# Variants of a nanobody designed against ribonuclease VapC

The target is ribonuclease VapC from Pseudonocardiaceae.

Target sequence: MIESVVDSSAILELFTAAQPSRGLRTRFLASGNAAPALLDAEVAHVLRRMARRGELSEQDAHDTLMDIRDSPISRSPHQPLVPRVWELRGSVTAYDAMYIALAEALDVPLLTCDAKLAGSNGHNAKIELFAQD

Starting nanobody sequence: EVQLVESGGGLVQPGGSLTLSCAASGSISSIKAMAWYRQAPGKKRELVAGIRSAFPAIYMDSVKGRFTISRDNAKNSVYLQMNSLRAEDTAVYYCAAARRFFGLEEEKINYWGQGTLVTVSS

Computed backbone of the complex, before any changes:
């Protein structure tokens, strides 16, 4: 049963932080999680940047990306979400709107470590903010 | 670059107990998950139990409630406590380690130990 949507900031906290937020870990492990398919592209982009800056080794970035690919996160296609994403265009970026629209469609919270997303308005998603390490 | 050394195997009667140990050395900071596999003669090697620091331990169905996997970070060691042993638990038990949290499928394992024999018989 899917009980939350997770964004890239939450997933990166879980898989890269030395001491991930206990609240986030507990929520993630308690039940099923979903994300728009774009999650994988966003995570790949961030991991590539971290490796280029020396924040992770190339091997660790690769292994983390494979871990996230293989994690039990249900990926959702974008096509059904597009109309709602367009409605939200005045309030949030299209990238954030994909996560918001999915959370609304599933009627579940969106888990994030991004304070700007957590402070967003103009939508009906319940957003839970977790601290980063 | 990572070495795994198992110990604790032996002969035990049905209903008995054994503790297997696996000590890891070398480039161990890269290891995200560890597991015990077993292989009985003529059978495929199968995952028995796995441990990942960020995620719950996993167990094959036939050993749930009888076997417990645990980790001692100070000794870089993983243990398998095996209770209520049965004849079908007879196998060579292998320590395994992966650089990924979700790398415990056999083909994704990065490092293997040499194995330790457990024989359960009267």
């Amino acid at each position: 049963m899917i009980e939350s949507v997770v964004d890239s900031s939450a997933i990166l906290e879980l898989f890269t932080a030395a001491q991930p937020s206990r609240g986030l870990r507990t929520r993630f492990l308690a039940s099923g999680n979903a994300a728009p398919a774009l999650l994988d592209a966003e995570v790949a982009h961030v991991l590539r940047r971290m490796a280029r800056r020396g924040e992770l080794s190339e091997q660790d970035a690769h292994d983390t990306l494979m871990d996230i690919r293989d994690s039990p996160i249900s990926r959702s296609p974008h096509q059904p979400l597009v109309p709602r994403v367009w409605e939200l265009r005045g309030s949030v970026t299209a990238y954030d709107a994909m996560y918001i629209a999915l959370a609304e469609a599933l009627d579940v919270p969106l888990l994030t470590c991004d304070a700007k997303l957590a402070g967003s308005n103009g939508h009906n998603a319940k957003i839970e903010l977790f601290a980063q390490d | 670059e990572v070495q795994l050394v198992e110990s604790g195997g032996g002969l035990v009667q049905p209903g008995g107990s054994l503790t297997l140990s696996c000590a890891a050395s070398g480039s161990i900071s890269s290891i995200k998950a560890m597991a015990w596999y077993r292989q009985a003669p003529g059978k495929k090697r199968e995952l028995v139990a796995g441990i990942r620091s960020a995620f719950p331990a996993i167990y094959m169905d036939s050993v749930k409630g009888r076997f417990t996997i645990s980790r001692d970070n100070a000794k870089n060691s993983v243990y398998l406590q095996m209770n209520s042993l049965r004849a079908e638990d007879t196998a060579v038990y292998y320590c395994a380690a992966a650089r990924r949290f979700f790398g415990l499928e056999e083909e994704k394992i990065n490092y293997w130990g040499q194995g330790t024999l457990v024989t359960v018989s009267s």

All structures and binding effects described here are computed, not measured in a laboratory.

1. In variant F55V/K108Y, predicted target binding is greatly diminished. In the starting binder, F55 in CDR2 rests against target F15, F28 and L29, while K108 in CDR3 only grazes target D70. The variant cannot be placed reliably on the target. Valine may be too small for that hydrophobic patch, but the two effects cannot be separated.

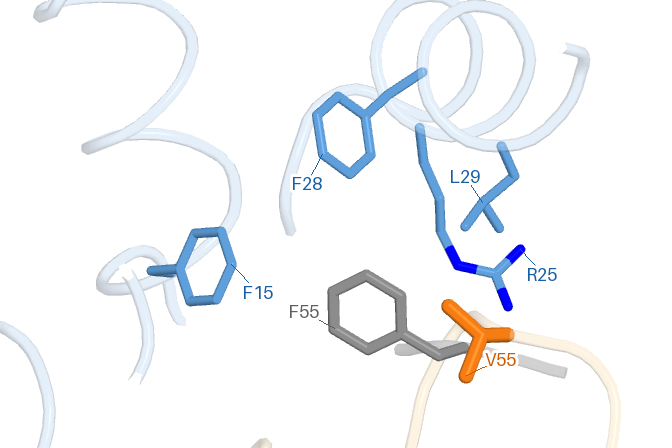
F55V is overlaid on the earlier pose, with the old side chain gray, the new one orange, and target F15, R25, F28 and L29 blue. Dashes in these pictures mark polar contacts in a single prediction; the description keeps to bonds found in a majority of the models.

2. With K108D, modelled binding deteriorates. The lysine's light touch on target D70 gives way to an uncertain binding mode. Repulsion between the new aspartate and this acidic part of the target is a plausible cause.

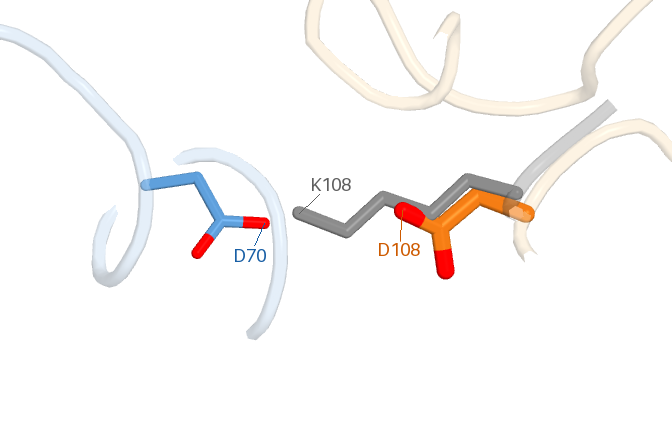
K108D is shown beside target D70.

3. If tested, F102R/G103P is expected to come out far behind the starting design. Binder F102 lies against target F15, D67, D70 and S71 and makes a backbone hydrogen bond to D67, whereas G103 has no persistent contact. No dependable pose emerges, which could reflect the lost ring, a proline-constrained CDR3, or both.

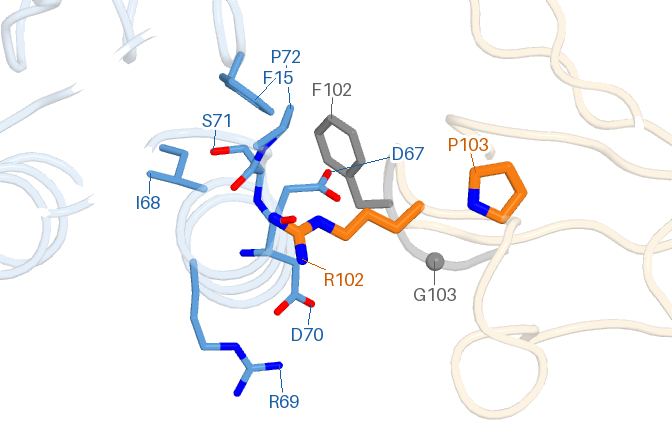
F102R/G103P is overlaid on the earlier pose, near target F15 and D67 through P72.

4. F101I is predicted to be favorable for binding and becomes the best design so far. At this CDR3 position, both residues contact target F15 and D67 and form a backbone hydrogen bond to D67. The unchanged contacts do not explain the gain, although isoleucine may fit the space more easily.

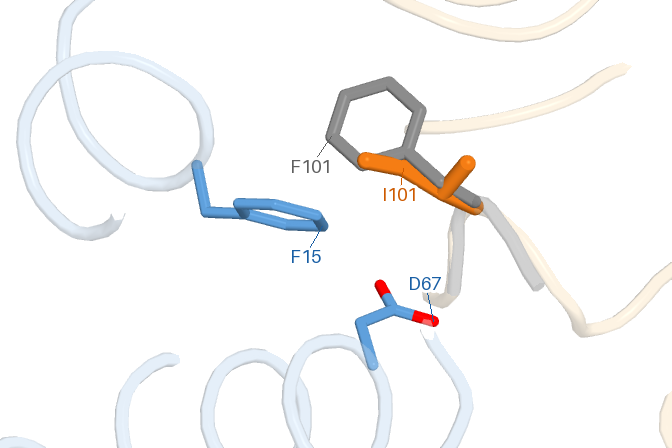
F101I is shown with target F15 and D67.

5. The I101W variant is predicted to bind less avidly than the best design so far. Tryptophan keeps the contacts with target F15 and D67, and binder F102 gains one with target P72. Both aromatic residues trail isoleucine at position 101, suggesting that a bulky ring fits poorly here.

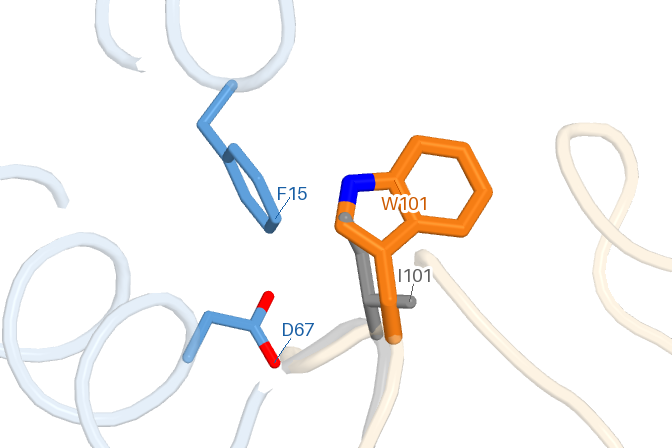
I101W is shown with target F15 and D67.

6. A54I/I101R leaves the binder's modelled hold on the target much tighter, and both changes are carried forward. In CDR2, I54 keeps alanine's backbone hydrogen bond to target R25 and adds hydrophobic contact with L14 and F15. Binder R101 retains isoleucine's contacts, adding a salt bridge to target D67 and a hydrogen bond to the F15 backbone, while binder R100 stops resting on D67. Either change could account for the gain on this evidence.

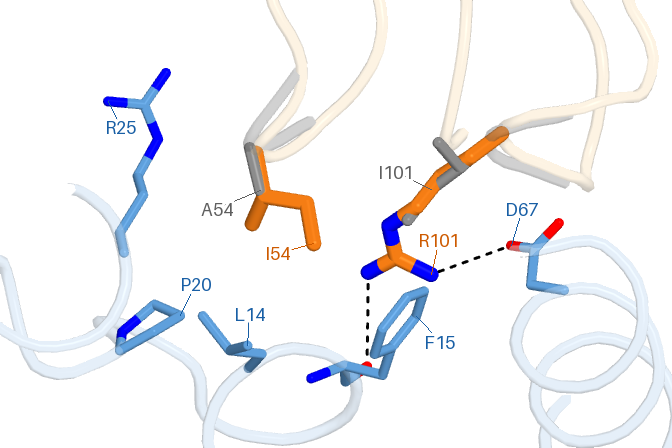
A54I/I101R is shown with target L14, F15, P20, R25 and D67.

7. In variant F55L/F102L, computed binding is sharply diminished. Beforehand, binder F55 meets target F15, F28, L29 and P72, and binder F102 meets target D67, D70 and S71. With two leucines, the placement becomes unreliable. Since leucine is also hydrophobic, ring size or shape probably matters at one or both positions.

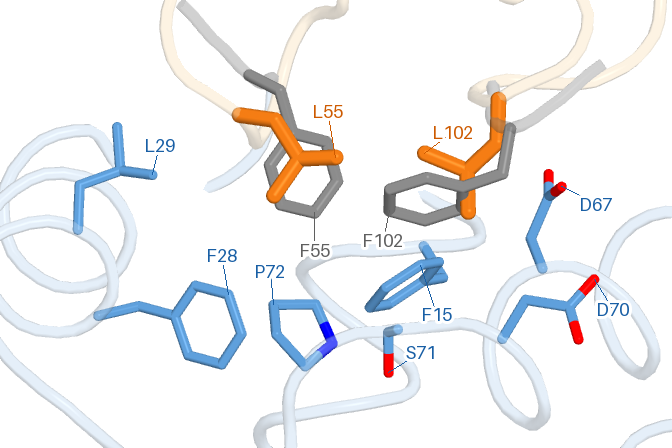
F55L/F102L is shown with target F15, F28, L29, D67, D70, S71 and P72.

8. With R101I, predicted binding holds steady, so R101 stays. The reversion removes the salt bridge to target D67 and the hydrogen bond to the F15 backbone. Binder I54 shifts from target F15 to R25 and F28, and binder R100 trades its salt bridge with target D63 for a hydrogen bond to that residue's backbone. Because arginine is dispensable here, A54I appears to supply most of the gain in variant 6.

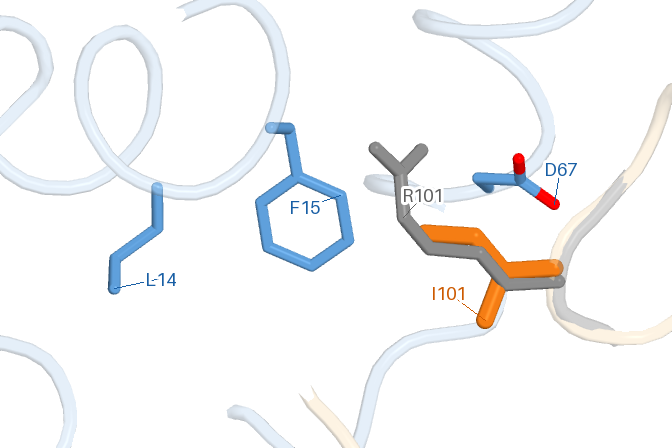
R101I is shown with target L14, F15 and D67.

9. R101L is expected to fall behind the best design so far. Leucine still touches target F15 and D67 but lacks arginine's polar side-chain contacts. Target D67 gains salt bridges with binder K32 and R100 and loses its backbone hydrogen bond with binder F102, while R100 gives up its bridge to target D63. Since isoleucine is tolerated, the cost may come from side-chain shape unsettling the loop.

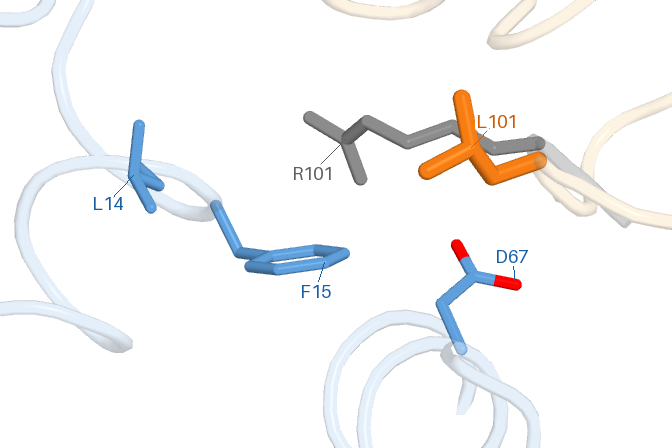
R101L is shown with target L14, F15 and D67.

10. E106L is computed to be neutral for binding and is not kept. Neither glutamate nor leucine at this CDR3 position makes lasting contact with the target, consistent with the lack of effect.

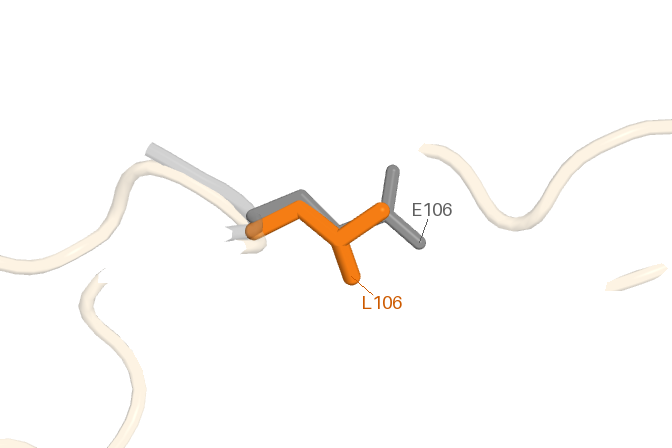
E106L is shown with no target residue close enough to draw.

11. The I54P variant is predicted to bind far less avidly than the best design so far. Proline keeps the contacts with target L14, F15 and R25 and adds packing against R25. Elsewhere, binder F55 loses target L29, binder F102 loses its backbone hydrogen bond to target D67, and binder R100 switches its salt bridge from target D63 to D67 and D70. Proline's constrained backbone may shift how both loops sit.

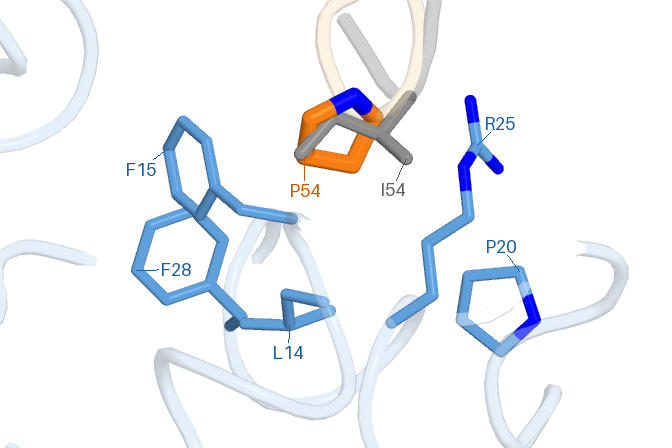
I54P is shown with target L14, F15, P20, R25 and F28.

12. R101I/E105D leaves the predicted hold on the target about as it was, and neither change is kept. Binder position 105 has no stable contact with either acid. Isoleucine again forfeits arginine's polar side-chain contacts, and binder R100 loses its bridge to target D63 while settling against D67. Binder I54 again exchanges target F15 for R25 and F28, which may compensate.

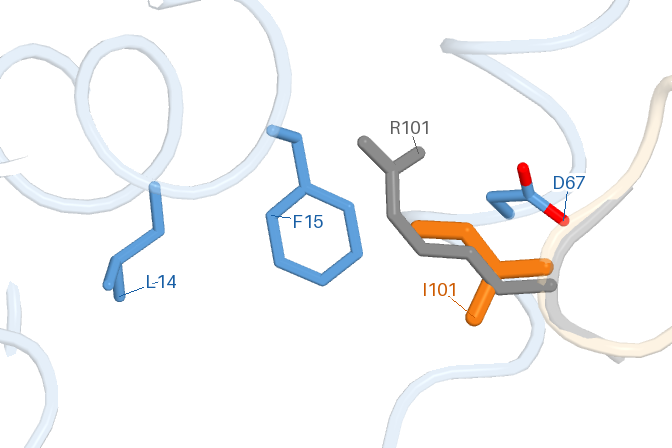
The R101I change is shown with target L14, F15 and D67.

13. In variant P56V, modelled binding is greatly diminished. This CDR2 proline sits against target L29, and the valine variant has no well-defined pose. Valine is similarly small and nonpolar, so proline's contribution probably includes shaping the loop next to binder F55.

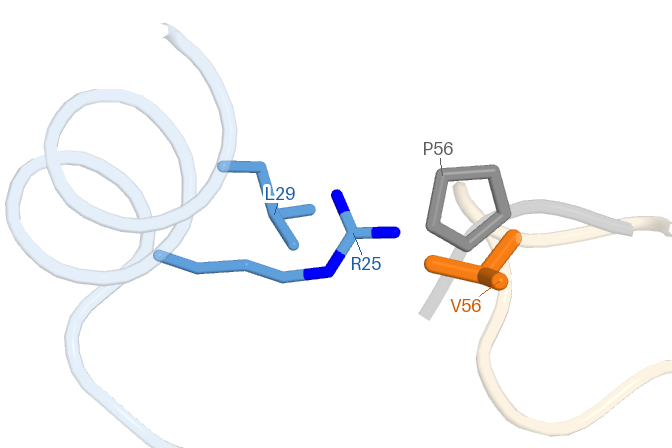
P56V is overlaid on the earlier pose, near target R25 and L29.

14. With A57T, predicted binding improves, and this variant becomes the best design so far. Neither alanine nor threonine at this CDR2 position consistently touches the target, so the contacts offer no explanation. An indirect effect on the loop is possible.

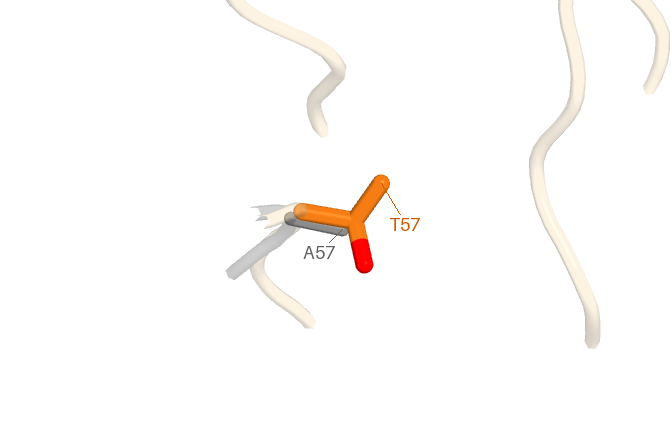
A57T is shown with no target residue close enough to draw.

15. If tested, S30R/I54L is expected to trail the best design so far. In CDR1, S30 only brushes target D60, whereas R30 lies against it, forms a salt bridge with it and hydrogen-bonds to target Q59. Binder L54 keeps target L14 and F15 and adds packing and a backbone hydrogen bond with R25. However, binder R99 loses target Q59, and binder R101 loses its bond to the target F15 backbone. Neither change can be singled out as the cause.

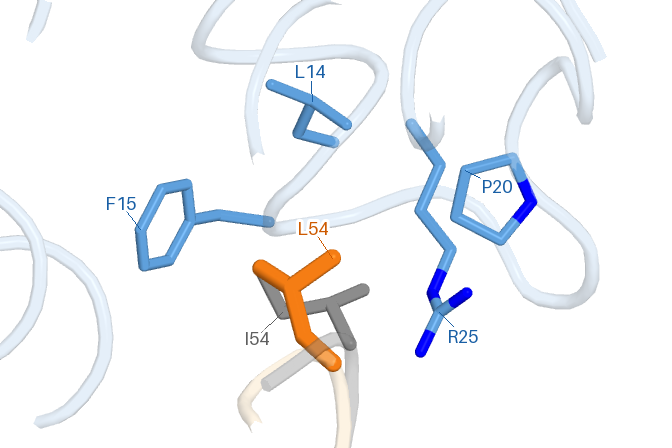
The I54L change is shown with target L14, F15, P20 and R25.

16. R99H/R100N is predicted to be strongly unfavorable for binding. Both CDR3 arginines form salt bridges with target D63; R99 also leans on target Q59, and R100 on target D63 and M66. The variant has no reliable placement, plausibly because shorter, largely uncharged side chains complement this acidic helix poorly.

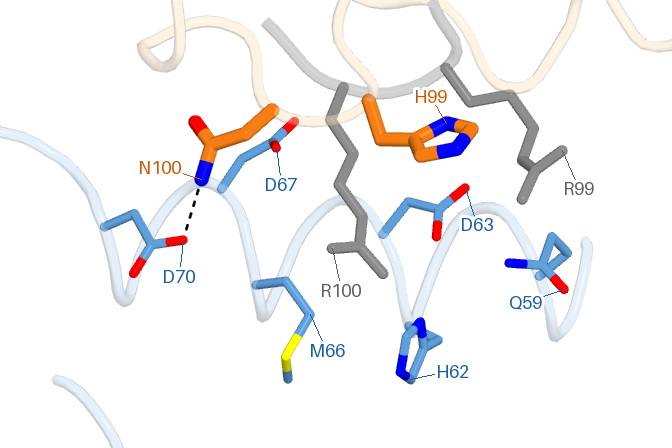
R99H/R100N is shown with target Q59, H62, D63, M66, D67 and D70.

17. R99K leaves the modelled hold much looser than in the best design so far. Lysine retains the positive charge but loses the contact with target Q59 and the salt bridge to D63, which it scarcely reaches. Arginine's length and broad guanidinium group therefore seem to matter beyond charge alone.

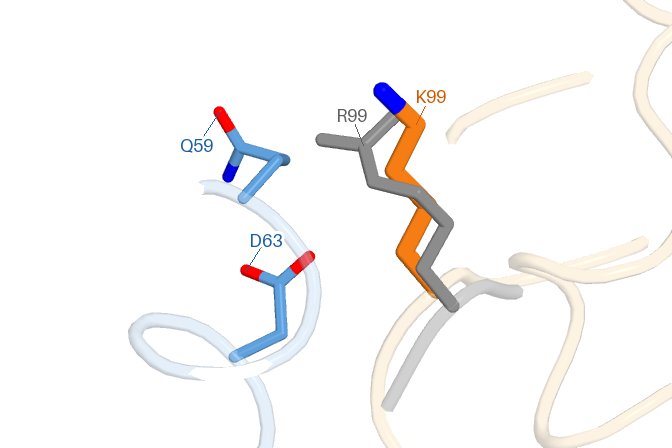
R99K is shown with target Q59 and D63.

The best design overall is variant 14, which carries A54I/A57T/F101R relative to the start. It is predicted to bind far better than the starting design, and its interface is modelled with confidence.

Final sequence: EVQLVESGGGLVQPGGSLTLSCAASGSISSIKAMAWYRQAPGKKRELVAGIRSIFPTIYMDSVKGRFTISRDNAKNSVYLQMNSLRAEDTAVYYCAAARRRFGLEEEKINYWGQGTLVTVSS

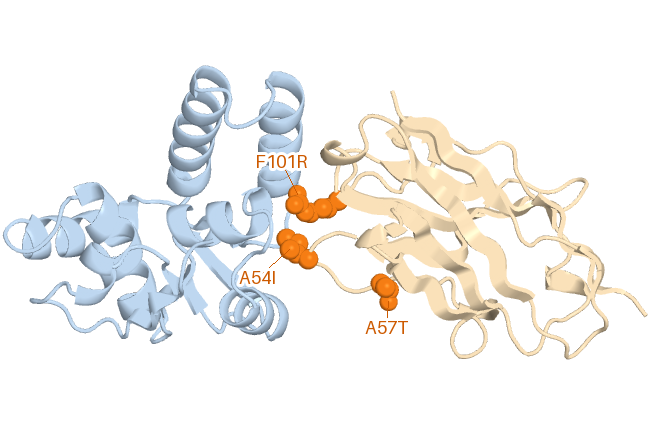
The final complex is shown with the target pale blue, the binder pale orange and the side chains that differ from the start as orange spheres.

Against this target, the predictions favor a binder that covers a hydrophobic patch with CDR2 and an acidic helix with CDR3. Binder I54, F55 and P56 present a branched aliphatic side chain, an aromatic ring and a proline to target L14, F15, F28, L29 and P72. Threonine is preferred to alanine at binder position 57, despite making no steady contact.

In CDR3, the predictions favor arginine at 99 for target Q59 and D63, and arginine or isoleucine at 101 for target F15 and D67. Binder R100, paired with target D63, and F102, against target D67, D70 and S71, also appear worth keeping, though each is changed only alongside another residue. In the binder, the predictions disfavor proline at 54, valine at 56, lysine at 99, aspartate at 108, and phenylalanine, tryptophan or leucine at 101, along with every variant tried that removes the ring at 55 or 102.